Scientist: The target is molybdopterin converting factor subunit 1, from unclassified Candidatus Bathyarchaeota.

Target sequence: MKVKVRYYASFRDVTGKQEEWLDVPEGTTVQGIREHVRGLYESIARREQVLVAVNGAFPALDRVIEEGDDVAFFPPVSGG

Starting binder: PNLSPEEAARRDLADGMLKVTREGVRRLGKDEEKRRELIAKAREFLQKVDDSAEITARLNAIAAQ

In silico complex, binder last:
């Protein structure tokens, strides 16, 4: 399935994108999409924390991503 | 050109969260319980990022939709 992901703050700089479509297996969870993106970008993989919001909320990591979900990647808040 | 890099980064992050939260409220429609939960989590996030009156008012406006 195809999922649109958006990059906010410094993640726009490290990806060079504001958003992109990812092709992920059906049944991919929040944890799964997070690891998928970490696999695409070493700069994101090096971050200890990567915040993922789905439709404006921070759901459980085992929530299944559905087509049409707004998936947003944020860097951590603290000055690290 | 006058914002420090740190101030600009916090503003950008807060703007992003507000946009995502507004879209989430729109998607939830009439589900008041889930809308309230979404707003509460966004408020916690924004308090750490940019607790200014302006940002707080923007979140409250989204909550009132």
């Amino acid at each position: 399935m195809k999922v649109k992901v958006r990059y906010y703050a410094s993640f726009r700089d490290v990806t060079g994108k504001q958003e992109e479509w990812l092709d992920v297996p059906e049944g991919t969870t929040v944890q799964g999409i997070r690891e998928h993106v970490r696999g695409l970008y070493e700069s994101i993989a090096r971050r200890e924390q990567v915040l993922v919001a789905v439709n404006g909320a921070f759901p459980a990591l085992d929530r299944v991503i559905e087509e049409g979900d707004d998936v947003a990647f944020f860097p951590p808040v603290s000055g690290g | 050109p006058n914002l420090s890099p740190e101030e600009a980064a916090r503003r950008d992050l807060a703007d992003g969260m507000l946009k995502v939260t507004r879209e989430g409220v729109r998607r939830l429609g009439k589900d008041e319980e889930k809308r309230r939960e979404l707003i509460a989590k966004a408020r916690e996030f924004l308090q750490k990022v940019d607790d200014s009156a302006e940002i707080t008012a923007r979140l409250n406006a989204i909550a009132a939709q």

Colleague: All structures and effects on binding here are computed estimates, untested by experiment.

Scientist: The first round puts tyrosine in place of the binder's Leu38, which rests against target Gly56 from the second helix. What happens?

Colleague: The mutation is predicted to be harmful, so the starting design stays. No reliable bound arrangement emerges. The larger ring may not fit where leucine approaches the target's backbone.

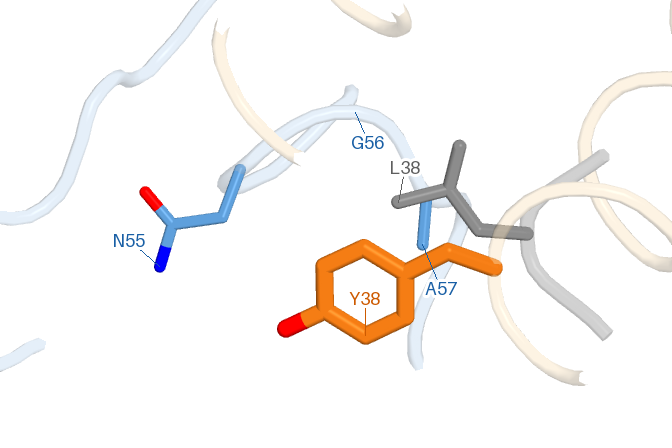
Tyrosine in place of Leu38 near target Asn55, Gly56 and Ala57, with the old side chain gray, the new one orange and target residues blue. Dashes in these pictures mark polar contacts in a single prediction; only those that persist from model to model count as bonds in the text.

Scientist: What about phenylalanine in place of Thr21, on the binder's first helix, which only grazes target Gly56?

Colleague: That is predicted to be beneficial and gives the best design so far. The ring reaches target Phe58, and this aromatic packing probably outweighs the losses: binder Met17 leaves Phe58, Leu38 leaves Gly56, and Arg27 loses its hydrogen bond to the backbone of target Gly68.

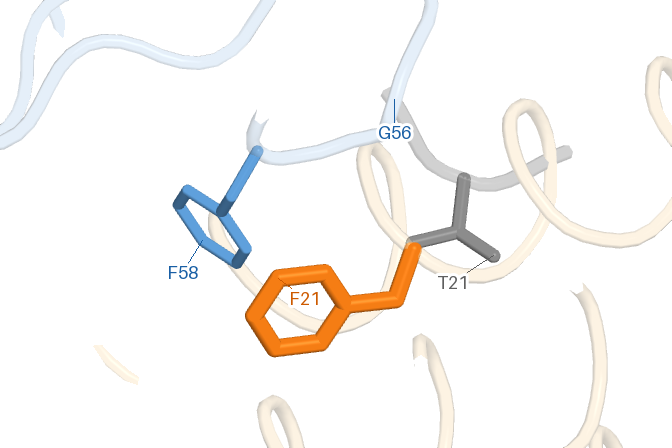
Phenylalanine in place of Thr21, with target Gly56 and Phe58.

Scientist: Binder Phe45, in the second helix, now lies against target Leu51 and Phe58. And with leucine in its place?

Colleague: The change is predicted to be helpful and is carried forward. Leucine keeps only the Phe58 contact, while binder Leu38 returns to target Gly56. A smaller hydrophobic side chain may let the helix settle more comfortably.

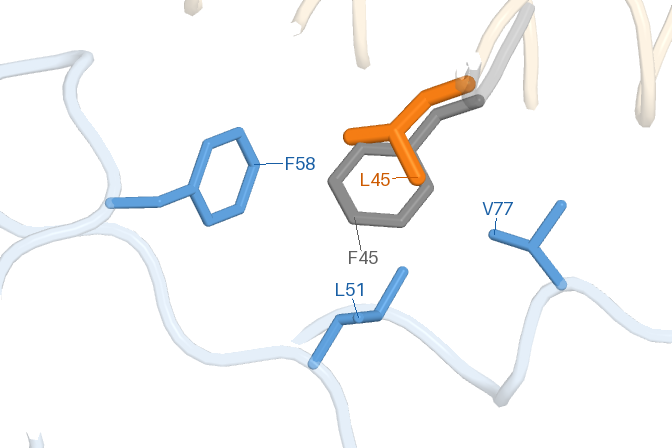
Leucine in place of Phe45, with target Leu51, Phe58 and Val77.

Scientist: Next come methionine in place of Glu23 in the binder's first helix and glutamate in place of Ala53 in its third. Neither original residue has a lasting target contact.

Colleague: Together they are predicted to be neutral, and neither is kept. Met23 meets target Asn55 and Asp70, binder Leu38 reaches target Phe58, and Glu53 finds no partner. Laying methionine against polar residues may offer little.

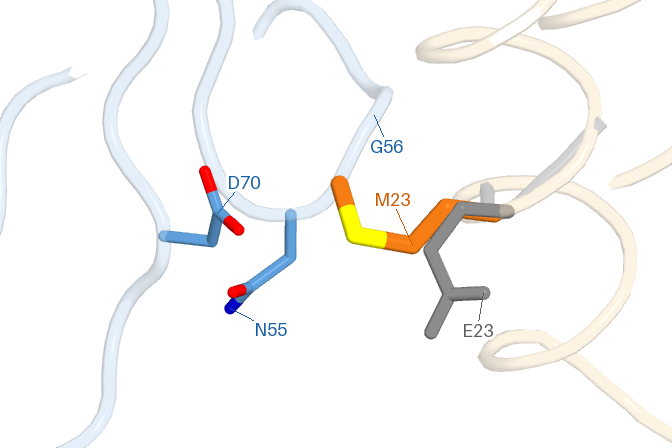
Methionine in place of Glu23, with target Asn55, Gly56 and Asp70.

Scientist: How about serine in place of Pro1, glutamate in place of Leu3 and alanine in place of Glu33? These sit in the binder's opening loop and second helix, none engaging the target.

Colleague: The set is predicted to be beneficial and becomes the best design so far. The new residues don't engage the target either, so contacts can't explain the gain, and no single mutation can take credit.

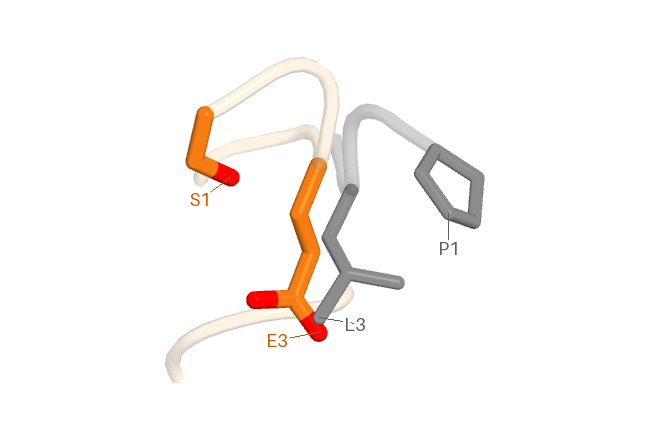
Serine in place of Pro1 and glutamate in place of Leu3, with the old binder laid onto the new pose and no target residue close enough to draw.

Scientist: This round pairs isoleucine in place of Ala14 with methionine in place of Glu23, both first-helix binder positions without a regular target partner.

Colleague: The pair is predicted to be deleterious and is dropped. Met23 again meets target Asn55 and Asp70, while Ile14 makes no stable contact. Binder Leu45 gains target Leu51, but Leu38 loses Gly56. The helices may be repacking, though the two mutations can't be separated here.

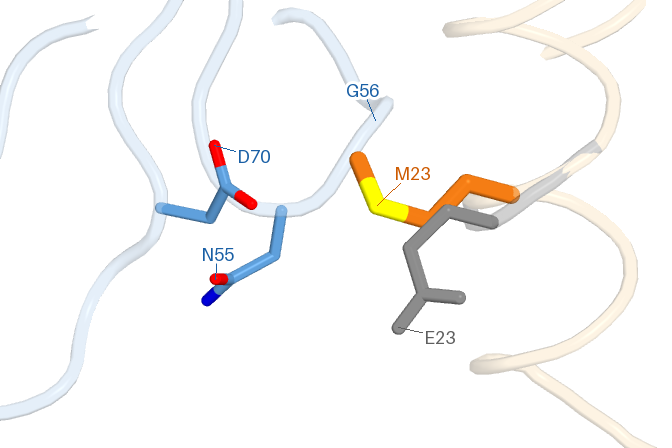
Methionine in place of Glu23, beside target Asn55, Gly56 and Asp70.

Scientist: Along the same binder helix, take valine in place of Arg10, glutamate in place of Asp12 and tyrosine in place of Phe21. Arg10 has no firm contact, Asp12 forms a salt bridge with target Arg12, and Phe21 leans on target Phe58.

Colleague: That combination is predicted to be very harmful and is discarded. The binder has no dependable placement. A longer acid could misalign the salt bridge, or a hydroxyl could disturb hydrophobic packing, but neither is isolated.

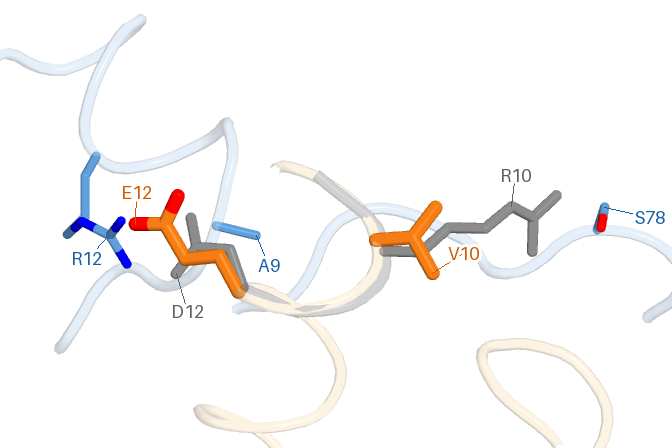
Glutamate in place of Asp12 and valine in place of Arg10, laid onto the earlier design's pose near target Ala9, Arg12 and Ser78.

Scientist: And glutamate alone in place of binder Ala53, which stays clear of the target?

Colleague: It is predicted to be harmless but brings no gain, so alanine stays. Glutamate also stays clear, presumably facing solvent, where its charge is tolerated.

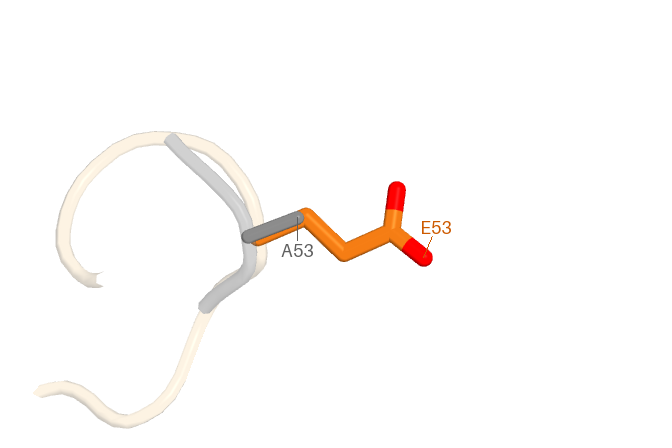
Glutamate in place of Ala53, with no target residue close enough to draw.

Scientist: Now the binder gets leucine in place of Phe21, threonine in place of Leu38 and arginine in place of Val49, in a loop. The originals touch target Phe58, Gly56 with Ala57, and Val77, respectively.

Colleague: These are predicted to be strongly deleterious together, and none is kept. Leu21 just brushes Gly56, Thr38 retains only Ala57, and Arg49 still meets Val77. Binder Lys48 loses Val77, and Glu23 comes near the like-charged target Asp70. Thinner hydrophobic packing and repulsion may both contribute.

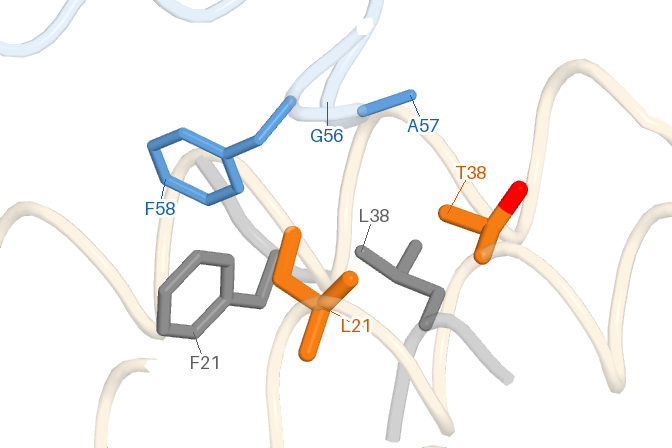
Threonine in place of Leu38 and leucine in place of Phe21, with target Gly56, Ala57 and Phe58.

Scientist: What does isoleucine in place of binder Ala14 do by itself, given that the alanine has no target partner?

Colleague: A large deleterious effect is predicted, so alanine remains. Isoleucine gains no partner, and binder Leu38 again loses target Gly56. Its branched bulk may disturb the binder's own packing, although that doesn't explain why the penalty is smaller alongside Met23.

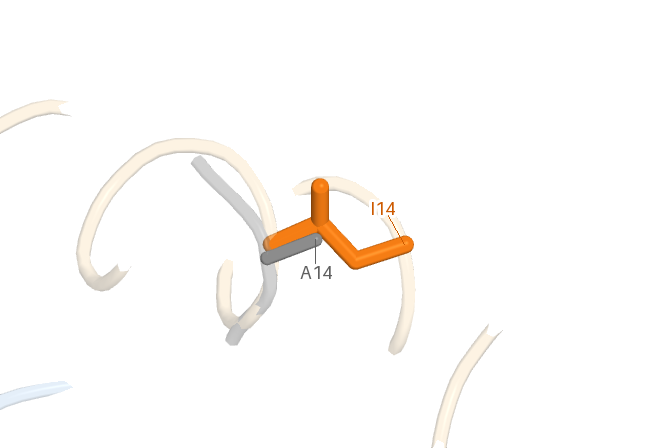
Isoleucine in place of Ala14, with no target residue near enough to show.

Scientist: In the binder's third helix, what about proline in place of Thr56 and methionine in place of Leu59? Neither original holds on to the target.

Colleague: The pair is predicted to be helpful, making this the best design so far. The binder shifts, with Pro56 against target Leu51 and Phe58, and Met59 against Phe58. Binder Ile55 also gains Phe58, Ser52 gains target Pro76, and Leu13 gains target Val77. Meanwhile, binder Phe21 leaves Phe58, and Leu38 leaves target Gly56 and Ala57. The third helix seems to cover this hydrophobic patch better, though the credit belongs to the pair.

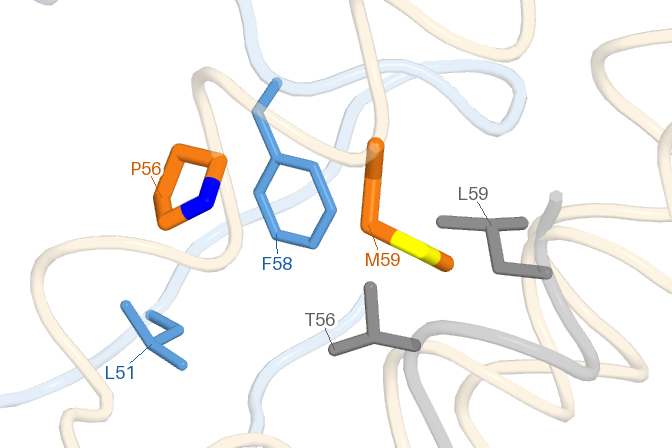
Proline in place of Thr56 and methionine in place of Leu59, with the old binder laid onto the new pose beside target Leu51 and Phe58.

Scientist: Binder Arg27, on the first helix, lies against target Asn55. How does isoleucine fare in its place?

Colleague: It is predicted to be harmful, so arginine stays. Isoleucine still touches Asn55, but the binder moves. Its Met17, Phe21 and Leu38 gain target Val77, Phe58 and Ala57, respectively, while Leu13, Ser52 and Ile55 lose their newly won contacts. A long, polar side chain probably suits this polar edge better.

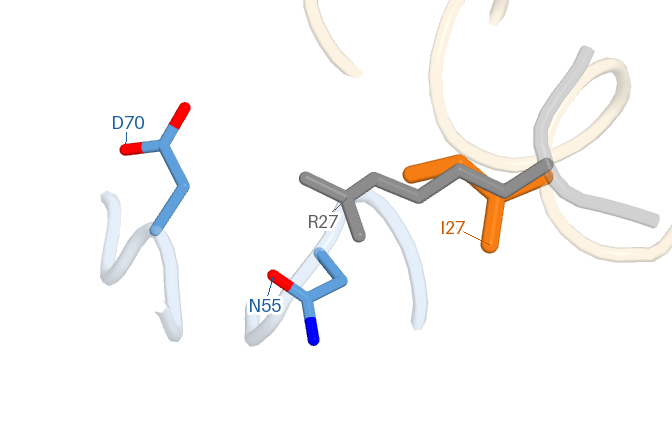
Isoleucine in place of Arg27, with target Asn55 and Asp70.

Scientist: Binder Ala53 now just skims target Gln49. What does glutamate in its place do in this setting?

Colleague: Here it is predicted to be deleterious and isn't kept. Glu53 has no lasting contact. Binder Arg27 regains its hydrogen bond to the backbone of target Gly68, but Ile55 loses target Phe58 and Pro56 loses Leu51. A formerly tolerated substitution may matter now that its helix lies against the target.

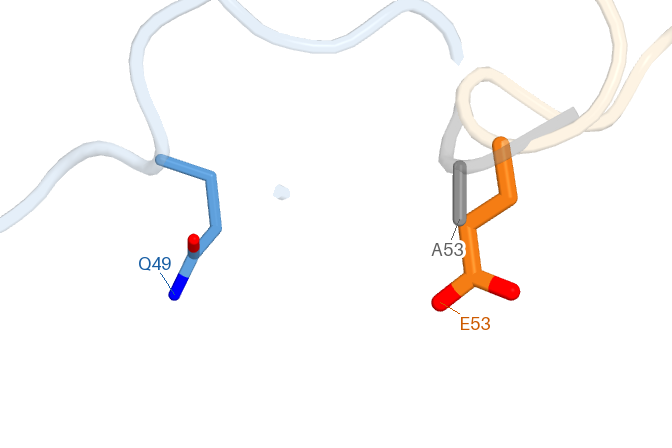
Glutamate in place of Ala53, with target Gln49.

Scientist: Consider arginine in place of Leu13 and lysine in place of Val49. Binder Leu13 nestles from the first helix among target Ala9, Phe74, Pro75 and Val77, while binder Val49 hardly reaches Val77.

Colleague: The two are predicted to be severely harmful and are dropped. Arg13 hydrogen-bonds to the backbone of Pro75 and keeps Val77, but gives up Ala9 and Phe74. Lys49 has no partner. Binder Met17 gains target Phe58, while Ser52 loses Pro76 and Ile55 loses Phe58. Placing charge in a hydrophobic site is a plausible cause, though the lysine may contribute.

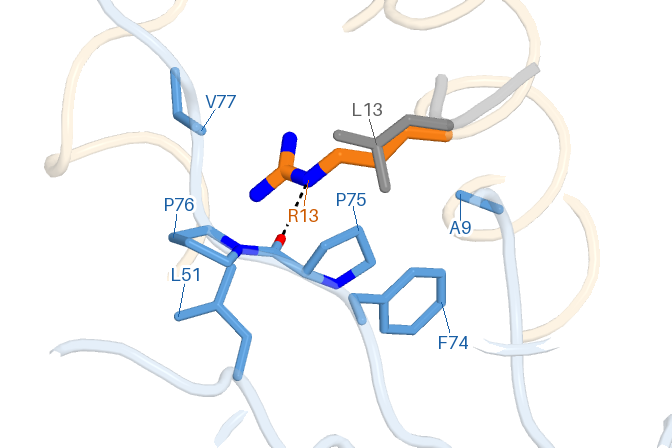
Arginine in place of Leu13, with target Ala9, Leu51, Phe74, Pro75, Pro76 and Val77.

Scientist: What about methionine alone in place of binder Glu23, which still has no consistent target contact?

Colleague: That mutation is predicted to be deleterious, so glutamate stays. Methionine meets target Asn55 and Asp70, and the binder shifts. Its Phe21 gains target Phe58 and Leu38 gains Ala57 and Phe58, but Leu13 loses Val77, Ser52 loses Pro76 and Ile55 loses Phe58. The added contact apparently competes with the third helix's packing, which the earlier designs lacked.

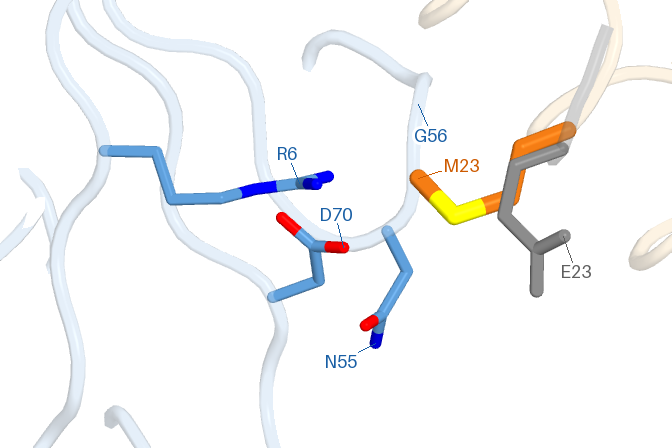
Methionine in place of Glu23, with target Arg6, Asn55, Gly56 and Asp70.

Scientist: Another round combines glutamate in place of Asp15, methionine in place of Glu23 and glutamate in place of Ala53. Of these binder residues, only Ala53 even grazes the target, at Gln49.

Colleague: A harmful effect is predicted, and the best design so far stands. Neither new glutamate finds a partner, while Met23 meets target Asn55 and Asp70. The binder slides, bringing its Phe21, Lys41 and Leu45 onto target Phe58 and costing Leu13, Ser52 and Ile55 the same contacts. This resembles Met23 alone, so it says little about Glu15.

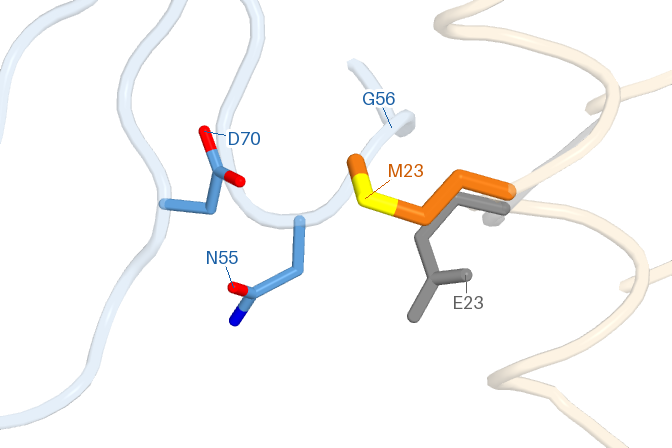
Methionine in place of Glu23, near target Asn55, Gly56 and Asp70.

Scientist: Then take lysine in place of Glu6, glutamate in place of Phe21 and leucine in place of Val49. Binder Glu6, early in the first helix, has no target partner, while Phe21 and Val49 only brush target Gly56 and Val77, respectively.

Colleague: The trio is predicted to be highly deleterious and is set aside. No convincing complex forms in the model. Exchanging an aromatic ring for a charge might disrupt the binder's own packing, but the other mutations could share the blame.

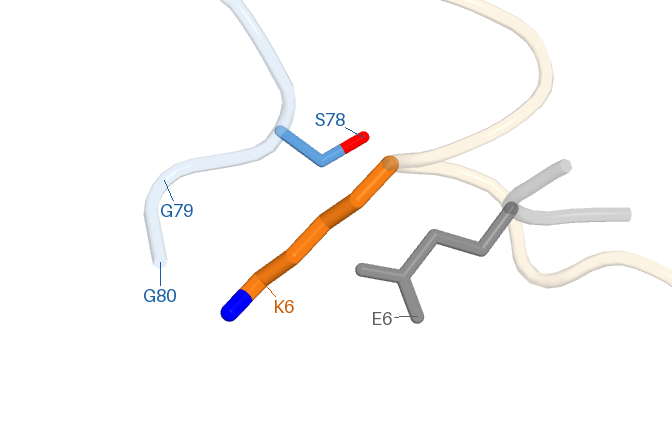
Lysine in place of Glu6, laid onto the earlier design's pose near target Ser78, Gly79 and Gly80.

Scientist: What of just methionine in place of Glu23 and glutamate in place of Ala53? Binder Glu23 remains unpartnered, and Ala53 skims target Gln49.

Colleague: Once neutral, this pair is now predicted to be harmful and isn't adopted. Met23 meets target Asn55 and Asp70, and Glu53 meets nothing consistently. The binder shifts, returning Phe21 to target Phe58 and Leu38 to Gly56 and Ala57, again at the expense of Leu13, Ser52 and Ile55. The same mutations seem costlier when there is third-helix packing to lose.

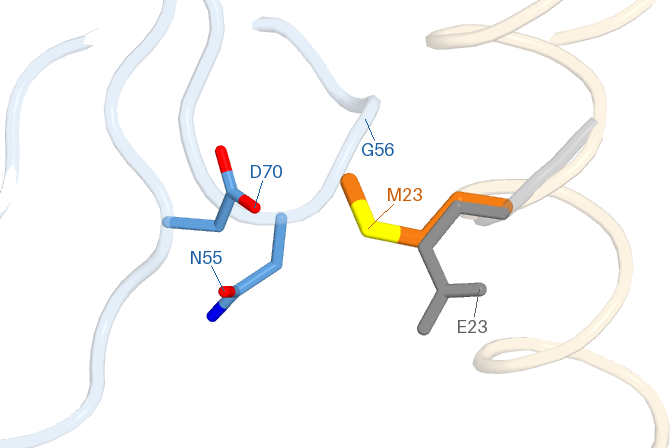
Methionine in place of Glu23, alongside target Asn55, Gly56 and Asp70.

Scientist: How about tyrosine in place of Glu6, glutamate in place of Asp12 and alanine in place of Ser52? Binder Glu6 is free and Asp12 pairs with target Arg12. Ser52, in the third helix, touches target Pro76 and hydrogen-bonds to the backbone of Val77.

Colleague: They are predicted to be very harmful and are not kept. Tyr6 reaches target Gly80, Glu12 trades the salt bridge for contact with target Ala9, and Ala52 disengages. As the binder moves, its Phe21 and Leu45 gain target Phe58 and Leu38 gains Ala57, but Ile55 leaves Phe58 and Pro56 leaves both Leu51 and Phe58. Losing the polar anchors probably matters, though neither loss is tested alone.

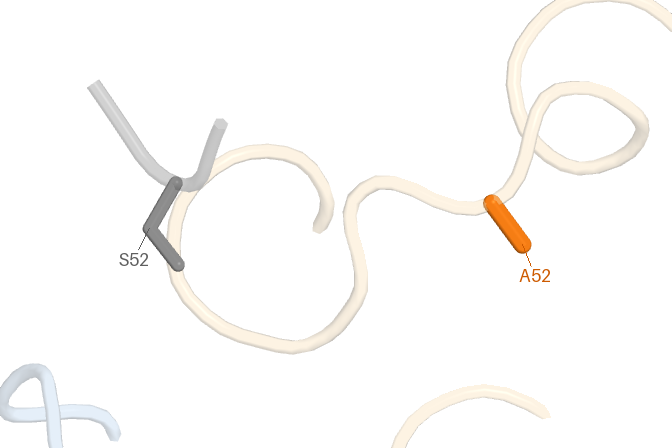
Alanine in place of Ser52, with the old binder laid onto the new pose and no target residue close enough to draw.

Scientist: Which design is best overall?

Colleague: The one carrying Ser1, Glu3, Phe21, Ala33, Leu45, Pro56 and Met59. It is predicted to be far better than the start, with a confidently modeled interface.

Final binder: SNESPEEAARRDLADGMLKVFREGVRRLGKDEAKRRELIAKARELLQKVDDSAEIPARMNAIAAQ

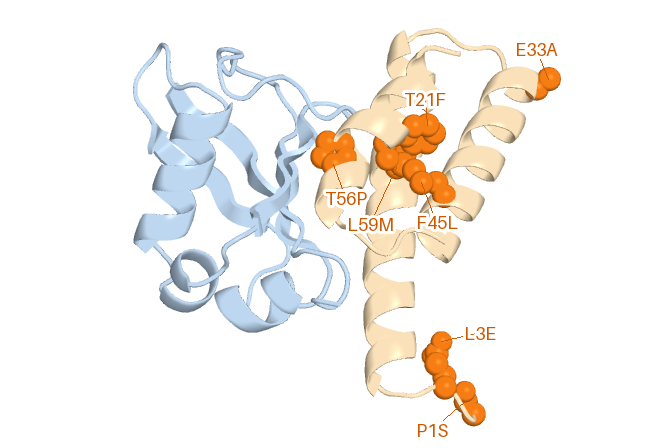
The whole final complex, with the target pale blue, the binder pale orange and side chains that differ from the start as orange spheres.

Scientist: So what does this target want from a binder?

Colleague: The predictions favor hydrophobic cover from two helices. On the binder's first helix, Leu13 fits among target Ala9, Phe74, Pro75 and Val77, Met17 lies on Phe74, and Val20 meets Tyr8, Gly56 and Phe74. On the third, Ile55, Pro56 and Met59 gather around target Phe58, with Ile55 also reaching Val77 and Pro56 reaching Leu51.

They also favor polar side chains around that patch. Binder Asp12 pairs with target Arg12, while Ser52 and Asn60 hydrogen-bond to the backbones of target Val77 and Phe58. Binder Arg10 and Arg27 lie along target Val77 and Asn55. Behind the interface, they favor a small residue at binder position 14 and keeping Phe21 and Leu45, whose benefits appeared before the binder shifted.

They disfavor tyrosine at binder position 38, hydrophobic replacements at 23 and 27, and glutamate at 53 once the third helix is engaged. Charge at 13 or 21 and a longer acid at 12 also look risky, though they appear only in combinations. Above all, the predictions favor preserving the third helix's packing over adding contacts at the edge.